Nanobody variants against a DUF4258 domain-containing protein

The binder covers a surface made mostly of loops on its target, a DUF4258 domain-containing protein from Micromonosporaceae. The patch includes an arginine-rich stretch near the N-terminus, a tryptophan, an aspartate and several aliphatic side chains.

Target sequence: MARRSVWVAVLNISWRTAEKISHRHQLTADEVRDAVVCVAGLTYAWDVDVERGERAIVQVHLRGRPALVVLYPTDDPIGDIWNLGSAYFTDT

Starting nanobody: EVQLVESGGGLVQPGRSLTLSCAASGFKVSDYFMGWYRQAPGKQRELVAAIKDDPTYYADSVKGRFTISRDNAKNSIYLQMNSLRPEDTALYYCAAREPDDDERYWGQGTQVTVSS

Structure prediction before any mutation:
Amino acid sequence: MARRSVWVAVLNISWRTAEKISHRHQLTADEVRDAVVCVAGLTYAWDVDVERGERAIVQVHLRGRPALVVLYPTDDPIGDIWNLGSAYFTDT
Amino acid sequence: EVQLVESGGGLVQPGRSLTLSCAASGFKVSDYFMGWYRQAPGKQRELVAAIKDDPTYYADSVKGRFTISRDNAKNSIYLQMNSLRPEDTALYYCAAREPDDDERYWGQGTQVTVSS
């Protein structure tokens, strides 16, 4: 059966990930959280990273531009707590 | 029909305590993932605490001060809020989801205002 829908109650963003998306993609942790945290009806696809396992790739708009937000599940039994892997624009 | 009704909010001084209650109908709270969320003006909604059988989550900002609990006989969950701070000011929502279902139910919210 298809995996459950993606609900992001909590988005964990490590210092390293925040620095990475800021340096590489000129994105802040806050704008990424605003796009996905407690947002109903997110558009996403499931994917598998060869090293890190299952992940959700969420389609959003950041500053009016198309972007992807990469989410890794945590061991939270409810399934609503996610780790940010990356976020980047797709229009370039 | 699933319903969640929050109560117990109010205006309190910093350092005081409040207990929020969420009475559920249309389902048994023991069968659902239950949680408290809050939303301050101009901010995104955030998960504060969650419970299934035992508490499963507390936000870092509330650890050691807030306790989520469940009373199956009253079909209710609670949020004990101690050592309240002005930054705890928010509309607090009860939320429920069956483990194998995507549908999430929300109460109307109860306002907590912490101000001197």
């Amino acid at each position: 059966m298809a995996r459950r829908s993606v609900w992001v109650a909590v988005l964990n963003i490590s210092w390293r990930t925040a620095e990475k998306i800021s340096h590489r993609h000129q994105l802040t942790a806050d704008e990424v959280r605003d796009a996905v945290v407690c947002v109903a009806g997110l558009t996403y696809a499931w994917d598998v990273d060869v090293e890190r396992g299952e992940r959700a790739i969420v389609q959003v708009h950041l500053r009016g531009r198309p972007a992807l937000v990469v989410l890794y599940p945590t061991d939270d039994p409810i399934g609503d707590i996610w780790n940010l892997g990356s976020a980047y624009f797709t229009d370039t | 029909e699933v319903q969640l009704v929050e109560s117990g909010g109010g205006l309190v001084q910093p350092g005081r305590s409040l207990t929020l209650s969420c009475a559920a109908s249309g389902f048994k709270v023991s069968d659902y993932f239950m949680g408290w969320y809050r939303q301050a003006p101009g901010k995104q909604r955030e998960l504060v605490a969650a419970i299934k059988d035992d508490p499963t989550y507390y936000a870092d900002s509330v650890k050691g001060r807030f306790t989520i609990s469940r009373d199956n006989a009253k079909n209710s969950i609670y949020l004990q809020m101690n050592s309240l701070r002005p930054e705890d000011t928010a509309l607090y929502y009860c939320a429920a989801r069956e483990p194998d279902d995507d549908e999430r139910y929300w109460g109307q919210g109860t306002q907590v205002t912490v101000s001197s």

Numbering runs sequentially along each chain and follows no antibody scheme. At the start, the binder's framework lies against target Trp7, Ala9, Val10, Val37 and Cys38. Its CDR1 and CDR2 loops cover target Pro77, Ile78 and Ile81, while CDR3 reaches target Ser5, Trp7 and Asp80.

All structures and effects on binding here are computed predictions, not measurements. Each variant is made from, and compared with, the working design, meaning the best so far.

1. Gain, loss or no change from mutating binder Asp102 to Gln? Prediction: gain. In CDR3, the aspartate hydrogen-bonds to target Ser5. Glutamine instead rests against target Arg4 and Ser5 and bonds to the backbone of Arg3, so its longer, neutral side chain may fit this loop better. This becomes the working design.

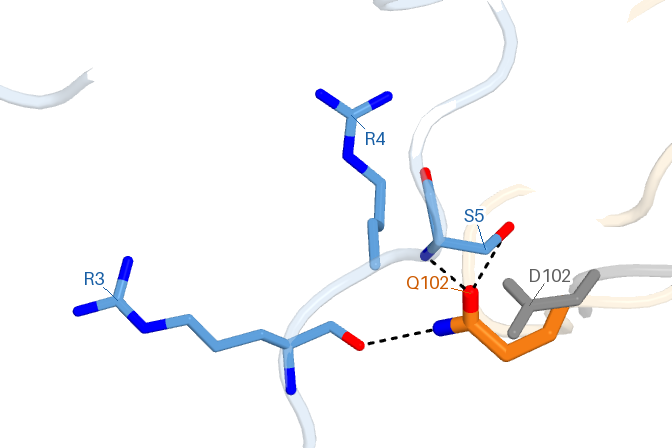
Asp102 to Gln, with the old side chain gray, the new one orange, and target Arg3, Arg4 and Ser5 blue. Only one of the repeated predictions is pictured each time, with dashes for its possible hydrogen bonds; the text counts only contacts that most of the models share.

2. Is a variant with binder Phe33 to Met, Ala50 to Thr, Arg97 to Lys and Arg104 to Ser expected to keep, gain or lose binding? Prediction: a large loss. The original residues, spread over all three CDRs, meet target Trp7, Ile78 and Asp80. The variant cannot be placed reliably on the target, and no single mutation can be blamed. None is kept.

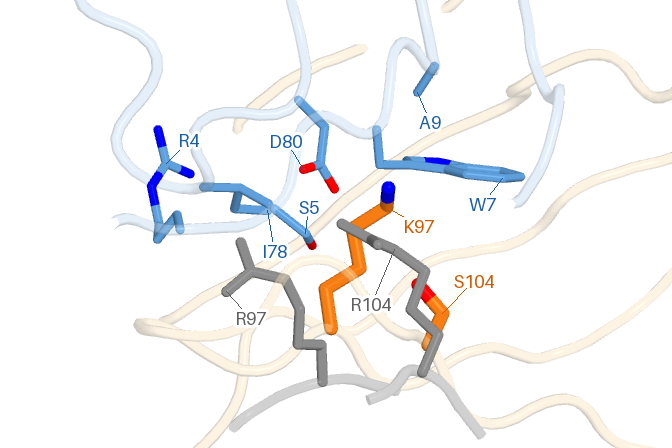
Arg97 to Lys and Arg104 to Ser, overlaid on the earlier pose with target Arg4, Ser5, Trp7, Ala9, Ile78 and Asp80.

3. Is binding lower or higher after binder Asp101 to Ser? Prediction: higher. Neither residue makes a lasting target contact from this CDR3 position. Framework Gln44 gains a hydrogen bond to the backbone of target Arg33, but the local contacts do not explain the improvement. Ser101 is carried forward.

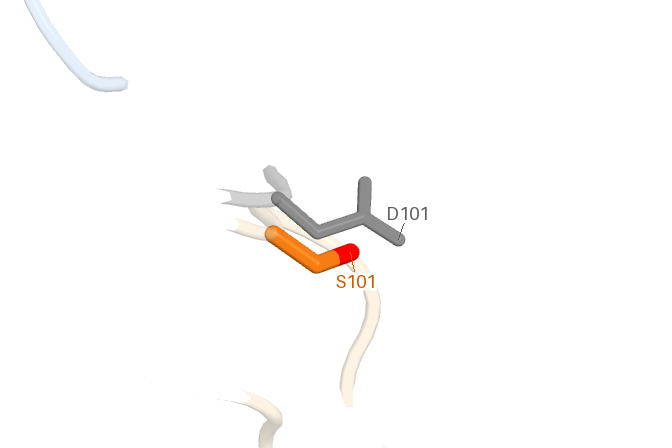
Asp101 to Ser, with no target residue near enough to draw.

4. Suppose binder Arg104 is mutated to Ser: what happens to binding? Prediction: it probably weakens. This CDR3 arginine lies against target Trp7 and forms a salt bridge with Asp80. Serine loses the bridge and only grazes the tryptophan, and binder Gln44 and Arg97 lose hydrogen bonds to the target backbone. New contacts elsewhere apparently do not compensate. Arg104 stays.

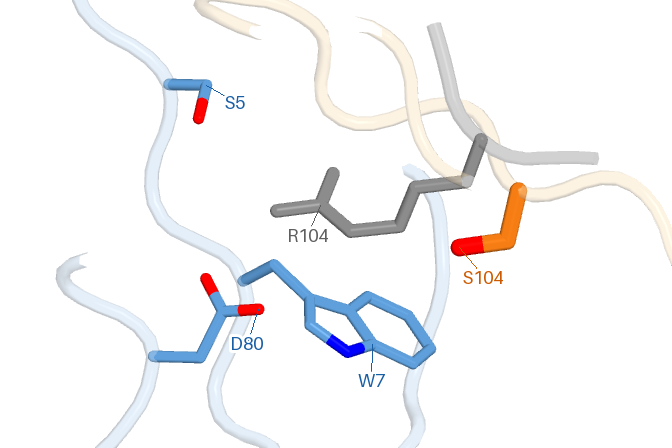
Arg104 to Ser, with target Ser5, Trp7 and Asp80.

5. Following Tyr57 to Phe, how does the binder compare with the working design? Prediction: it binds comparably. Either ring at this CDR2 position sits against target Val10 and Ile81, two nonpolar strand residues, which suggests that the hydroxyl adds little. Tyr57 is retained.

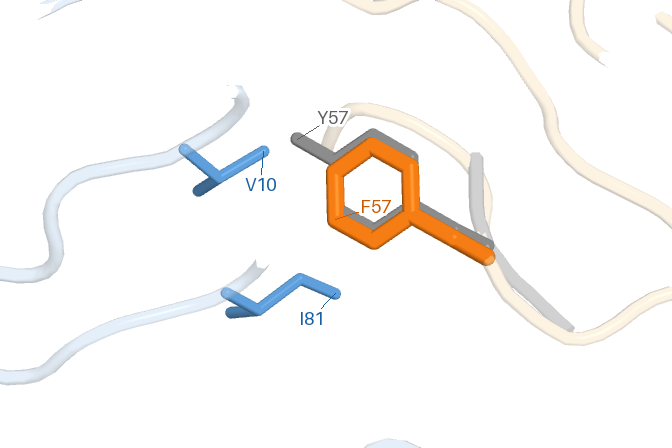
Tyr57 to Phe, with target Val10 and Ile81.

6. Gain, loss or no change from binder Tyr57 to Arg? Prediction: a large loss. No dependable model of the complex emerges. A flexible, charged side chain is presumably a poor substitute for a ring against target Val10 and Ile81. The mutation is dropped.

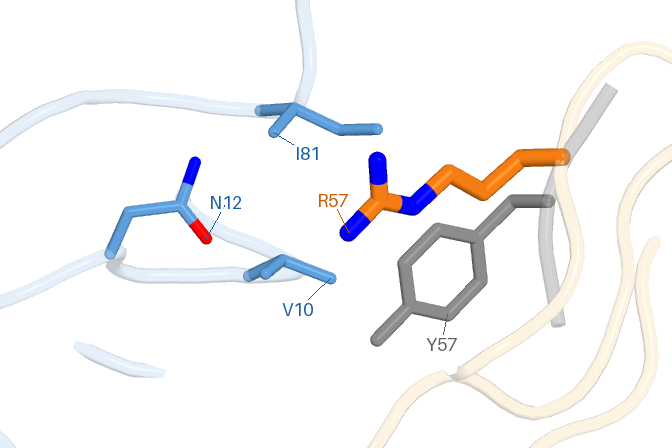
Tyr57 to Arg, with target Val10, Asn12 and Ile81.

7. Is the binder expected to keep, gain or lose binding with Arg97 to Lys? Prediction: likely to keep it. The CDR3 arginine pairs with target Asp80 and hydrogen-bonds to the backbone of Ile78, whereas lysine only brushes Ile78. Those bonds seem dispensable here, at least with the positive charge preserved. Arg97 remains.

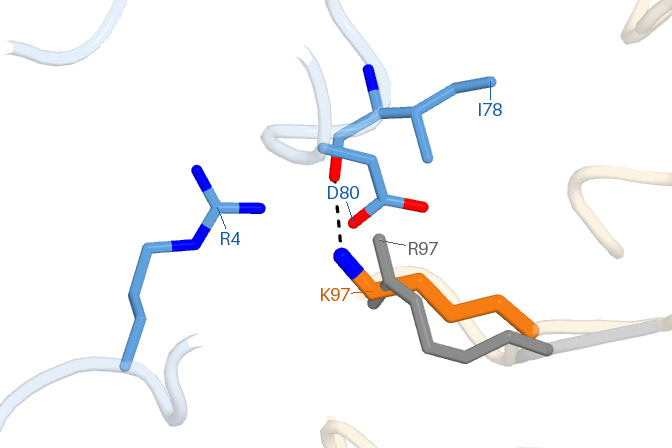
Arg97 to Lys, with target Arg4, Ile78 and Asp80.

8. Is binding lower or higher after binder Arg104 to Lys? Prediction: much lower. Arginine's contacts with target Trp7 and Asp80 give way to a complex too uncertain to interpret. Positive charge alone appears insufficient here, though the size of the loss is unexplained. The working design stands.

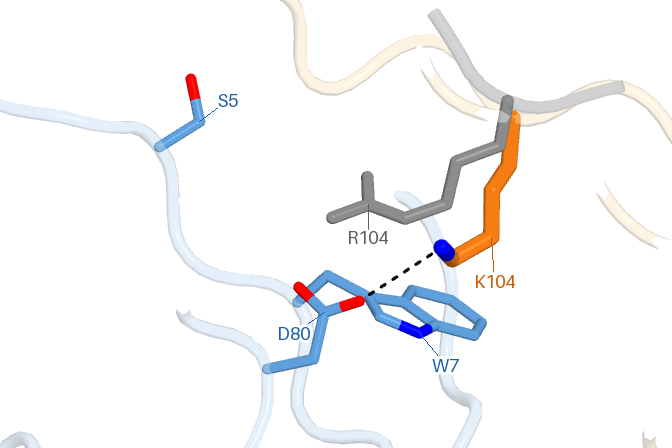
Arg104 to Lys, with target Ser5, Trp7 and Asp80.

9. Suppose Tyr57 to Trp is introduced into the binder: what happens to binding? Prediction: it probably weakens. Tryptophan keeps the contacts with target Val10 and Ile81 and adds Ile78, while binder Pro55 replaces Thr56 against target Pro77. The bulkier ring may shift CDR2 unfavorably despite touching more of the target. It is not adopted.

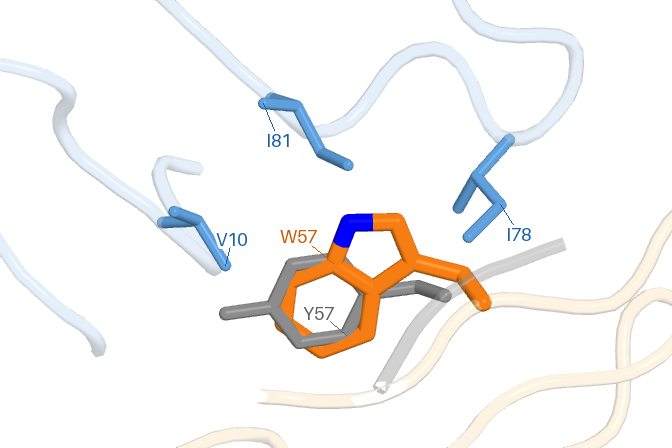
Tyr57 to Trp, with target Val10, Ile78 and Ile81.

10. Following Arg104 to Gly, how does the binder compare with the working design? Prediction: it binds worse. Glycine gives up the contacts with target Trp7 and Asp80, and binder Gln44 loses bonds to the helical backbone at target Arg33 and Asp34. Although binder Arg97 now meets the tryptophan, lost packing and a looser CDR3 are plausible costs. Glycine is set aside.

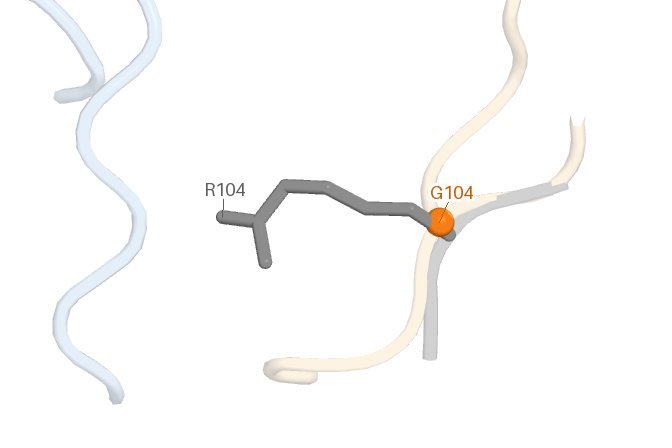
Arg104 to Gly, with the old binder overlaid on the new pose and no target residue near enough to draw.

11. Gain, loss or no change from binder Arg104 to Pro? Prediction: gain. Proline stays against target Trp7 without the salt bridge to Asp80. Binder Arg97 now presses against that aspartate, and the backbone of binder Asp100 bonds to target Ser5. Covering the tryptophan, perhaps with a stiffer loop, seems to matter more here than charge. Pro104 joins the working design.

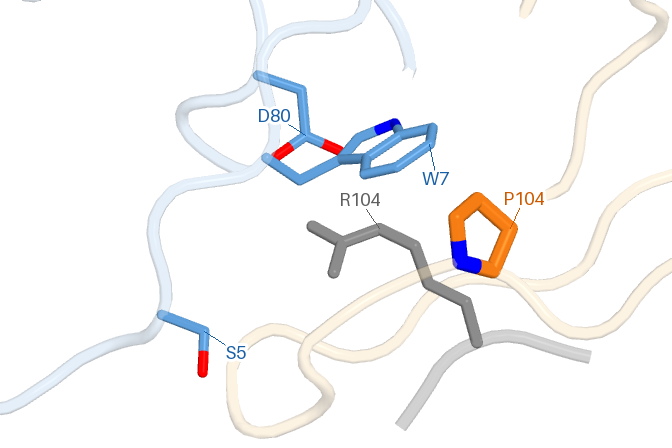
Arg104 to Pro, with target Ser5, Trp7 and Asp80.

12. Is a variant with binder Phe33 to Leu, Pro55 to Ser, Asp100 to Tyr and Ser101 to Gln expected to keep, gain or lose binding? Prediction: likely to gain. In CDR1, Leu33 keeps target Ile78 and trades Pro77 for Asp80. In CDR2, Ser55 takes over from Thr56 against target Pro77. In CDR3, Tyr100 keeps the backbone bond to target Ser5 and adds packing with Arg3 and Arg4, as aromatic rings often do with arginines. Binder Gln101, like the serine before it, only skims target Ser5. All four are carried forward, and none can be credited alone.

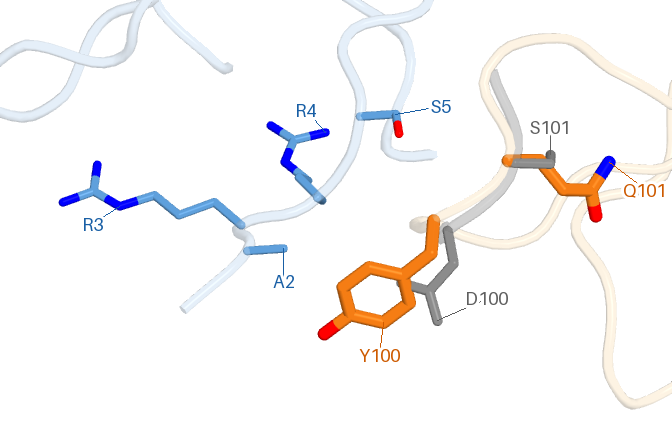
Asp100 to Tyr and Ser101 to Gln, with target Ala2, Arg3, Arg4 and Ser5.

13. Is binding lower or higher after binder Tyr57 to Phe in this working design? Prediction: neither; essentially the same. Phenylalanine loses tyrosine's contact with target Ile78 but holds Val10 and Ile81, again suggesting that the ring does the work. Tyr57 stays.

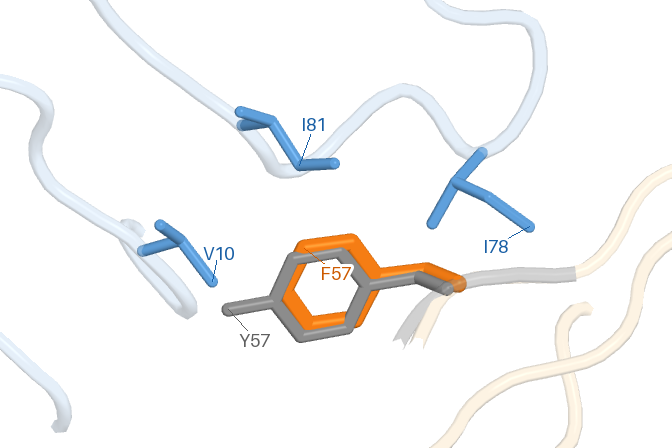
Tyr57 to Phe, with target Val10, Ile78 and Ile81.

14. Suppose binder Pro99 is mutated to Asn: what happens to binding? Prediction: probably little change. This CDR3 position keeps its main-chain hydrogen bond with the backbone of target Ser5. Asparagine adds contact with target Arg4, possibly offset as binder Arg97 loses its bond to target Ser5 and binder Tyr100 leaves target Arg3. Pro99 is retained.

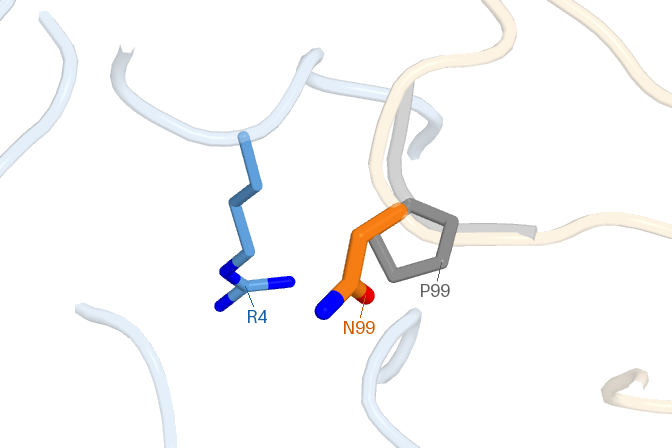
Pro99 to Asn, with target Arg4.

15. Following Thr56 to Leu, how does the binder compare with the working design? Prediction: it binds comparably. Both residues make only glancing contact with target Ile78 from CDR2, so the extra nonpolar bulk seems to go unused. Thr56 remains.

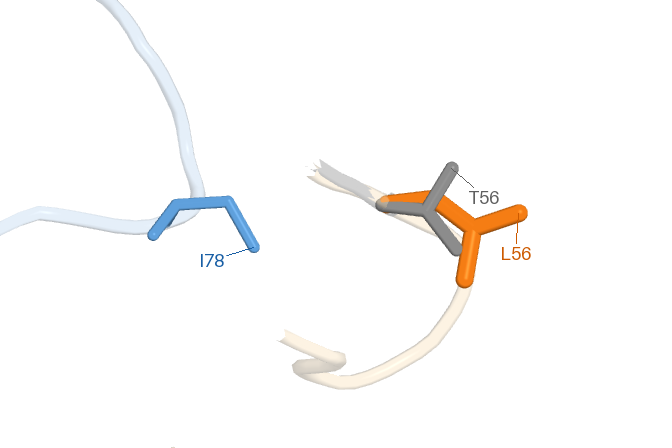
Thr56 to Leu, with target Ile78.

16. Gain, loss or no change from binder Tyr100 to Asp, Gln101 to Ser, Glu103 to Gln and Pro104 to Ala? Prediction: loss. Within CDR3, Asp100 adds hydrogen bonds to target Ser5 but lacks tyrosine's packing with Arg3 and Arg4. Binder Gln103 eases away from target Trp7 and Ala40, while binder Ser101 stays peripheral and Ala104 still meets the tryptophan. Framework Tyr37 loses its hydrogen bond to target Trp7. Reduced packing may outweigh the new bonds, but the mutations' effects cannot be separated. None is kept.

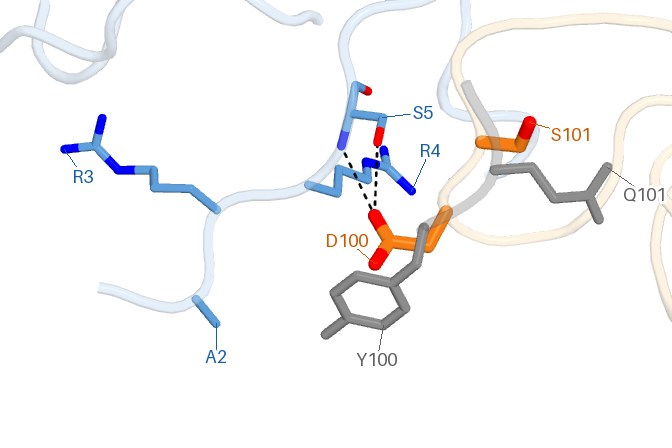
Tyr100 to Asp and Gln101 to Ser, with target Ala2, Arg3, Arg4 and Ser5.

17. Is the binder expected to keep, gain or lose binding with Pro99 to Asp? Prediction: likely to keep it. Aspartate preserves the backbone pairing with target Ser5 and touches Arg4, while binder Arg97 and Tyr100 shed some contacts. An opposite charge beside the target arginine brings no evident net benefit. Pro99 stays.

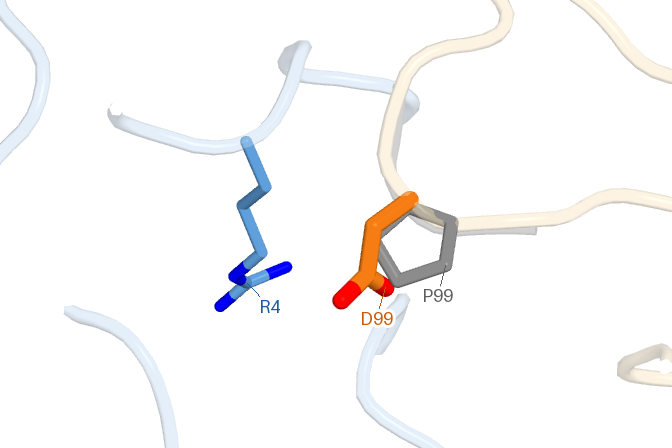
Pro99 to Asp, with target Arg4.

The best design overall is variant 12, which is predicted to bind far better than the starting nanobody. It differs from the start by Phe33 to Leu, Pro55 to Ser, Asp100 to Tyr, Asp101 to Gln, Asp102 to Gln and Arg104 to Pro.

Final sequence: EVQLVESGGGLVQPGRSLTLSCAASGFKVSDYLMGWYRQAPGKQRELVAAIKDDSTYYADSVKGRFTISRDNAKNSIYLQMNSLRPEDTALYYCAAREPYQQEPYWGQGTQVTVSS

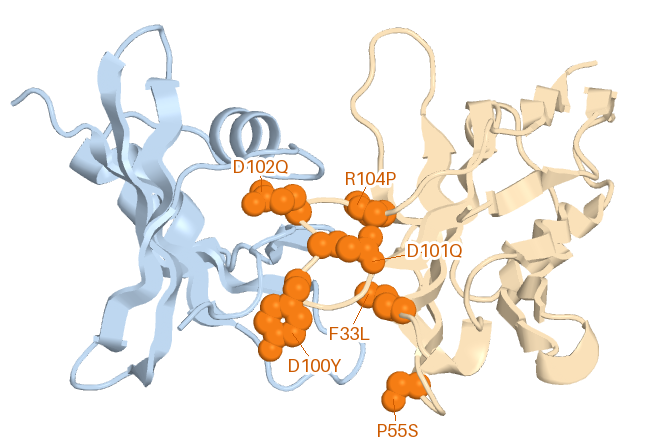
The final complex, with the target pale blue, the binder pale orange and side chains that differ from the start as orange spheres.

The predictions favor a binder that surrounds target Trp7, here with framework Tyr37 and Trp106 and CDR3 Arg97, Glu103 and Pro104. At binder position 104, proline does best and arginine next, while serine, glycine and especially lysine are best avoided. Position 97 accepts either arginine or lysine in the setting tested.

Against target Val10 and Ile81, they favor tyrosine or phenylalanine at binder position 57, where tryptophan fares worse and arginine far worse. Binder Leu33 and Ser55 cover target Ile78 and Pro77, though their support comes only from a combined variant.

Along target Arg3 to Ser5, they favor neutral residues over aspartate at binder positions 101 and 102, despite the target's positive charge. Tyrosine at binder position 100 also looks useful but is never tested alone. Position 99, which bonds through its backbone, and the peripheral position 56 tolerate the substitutions tried with no predicted gain.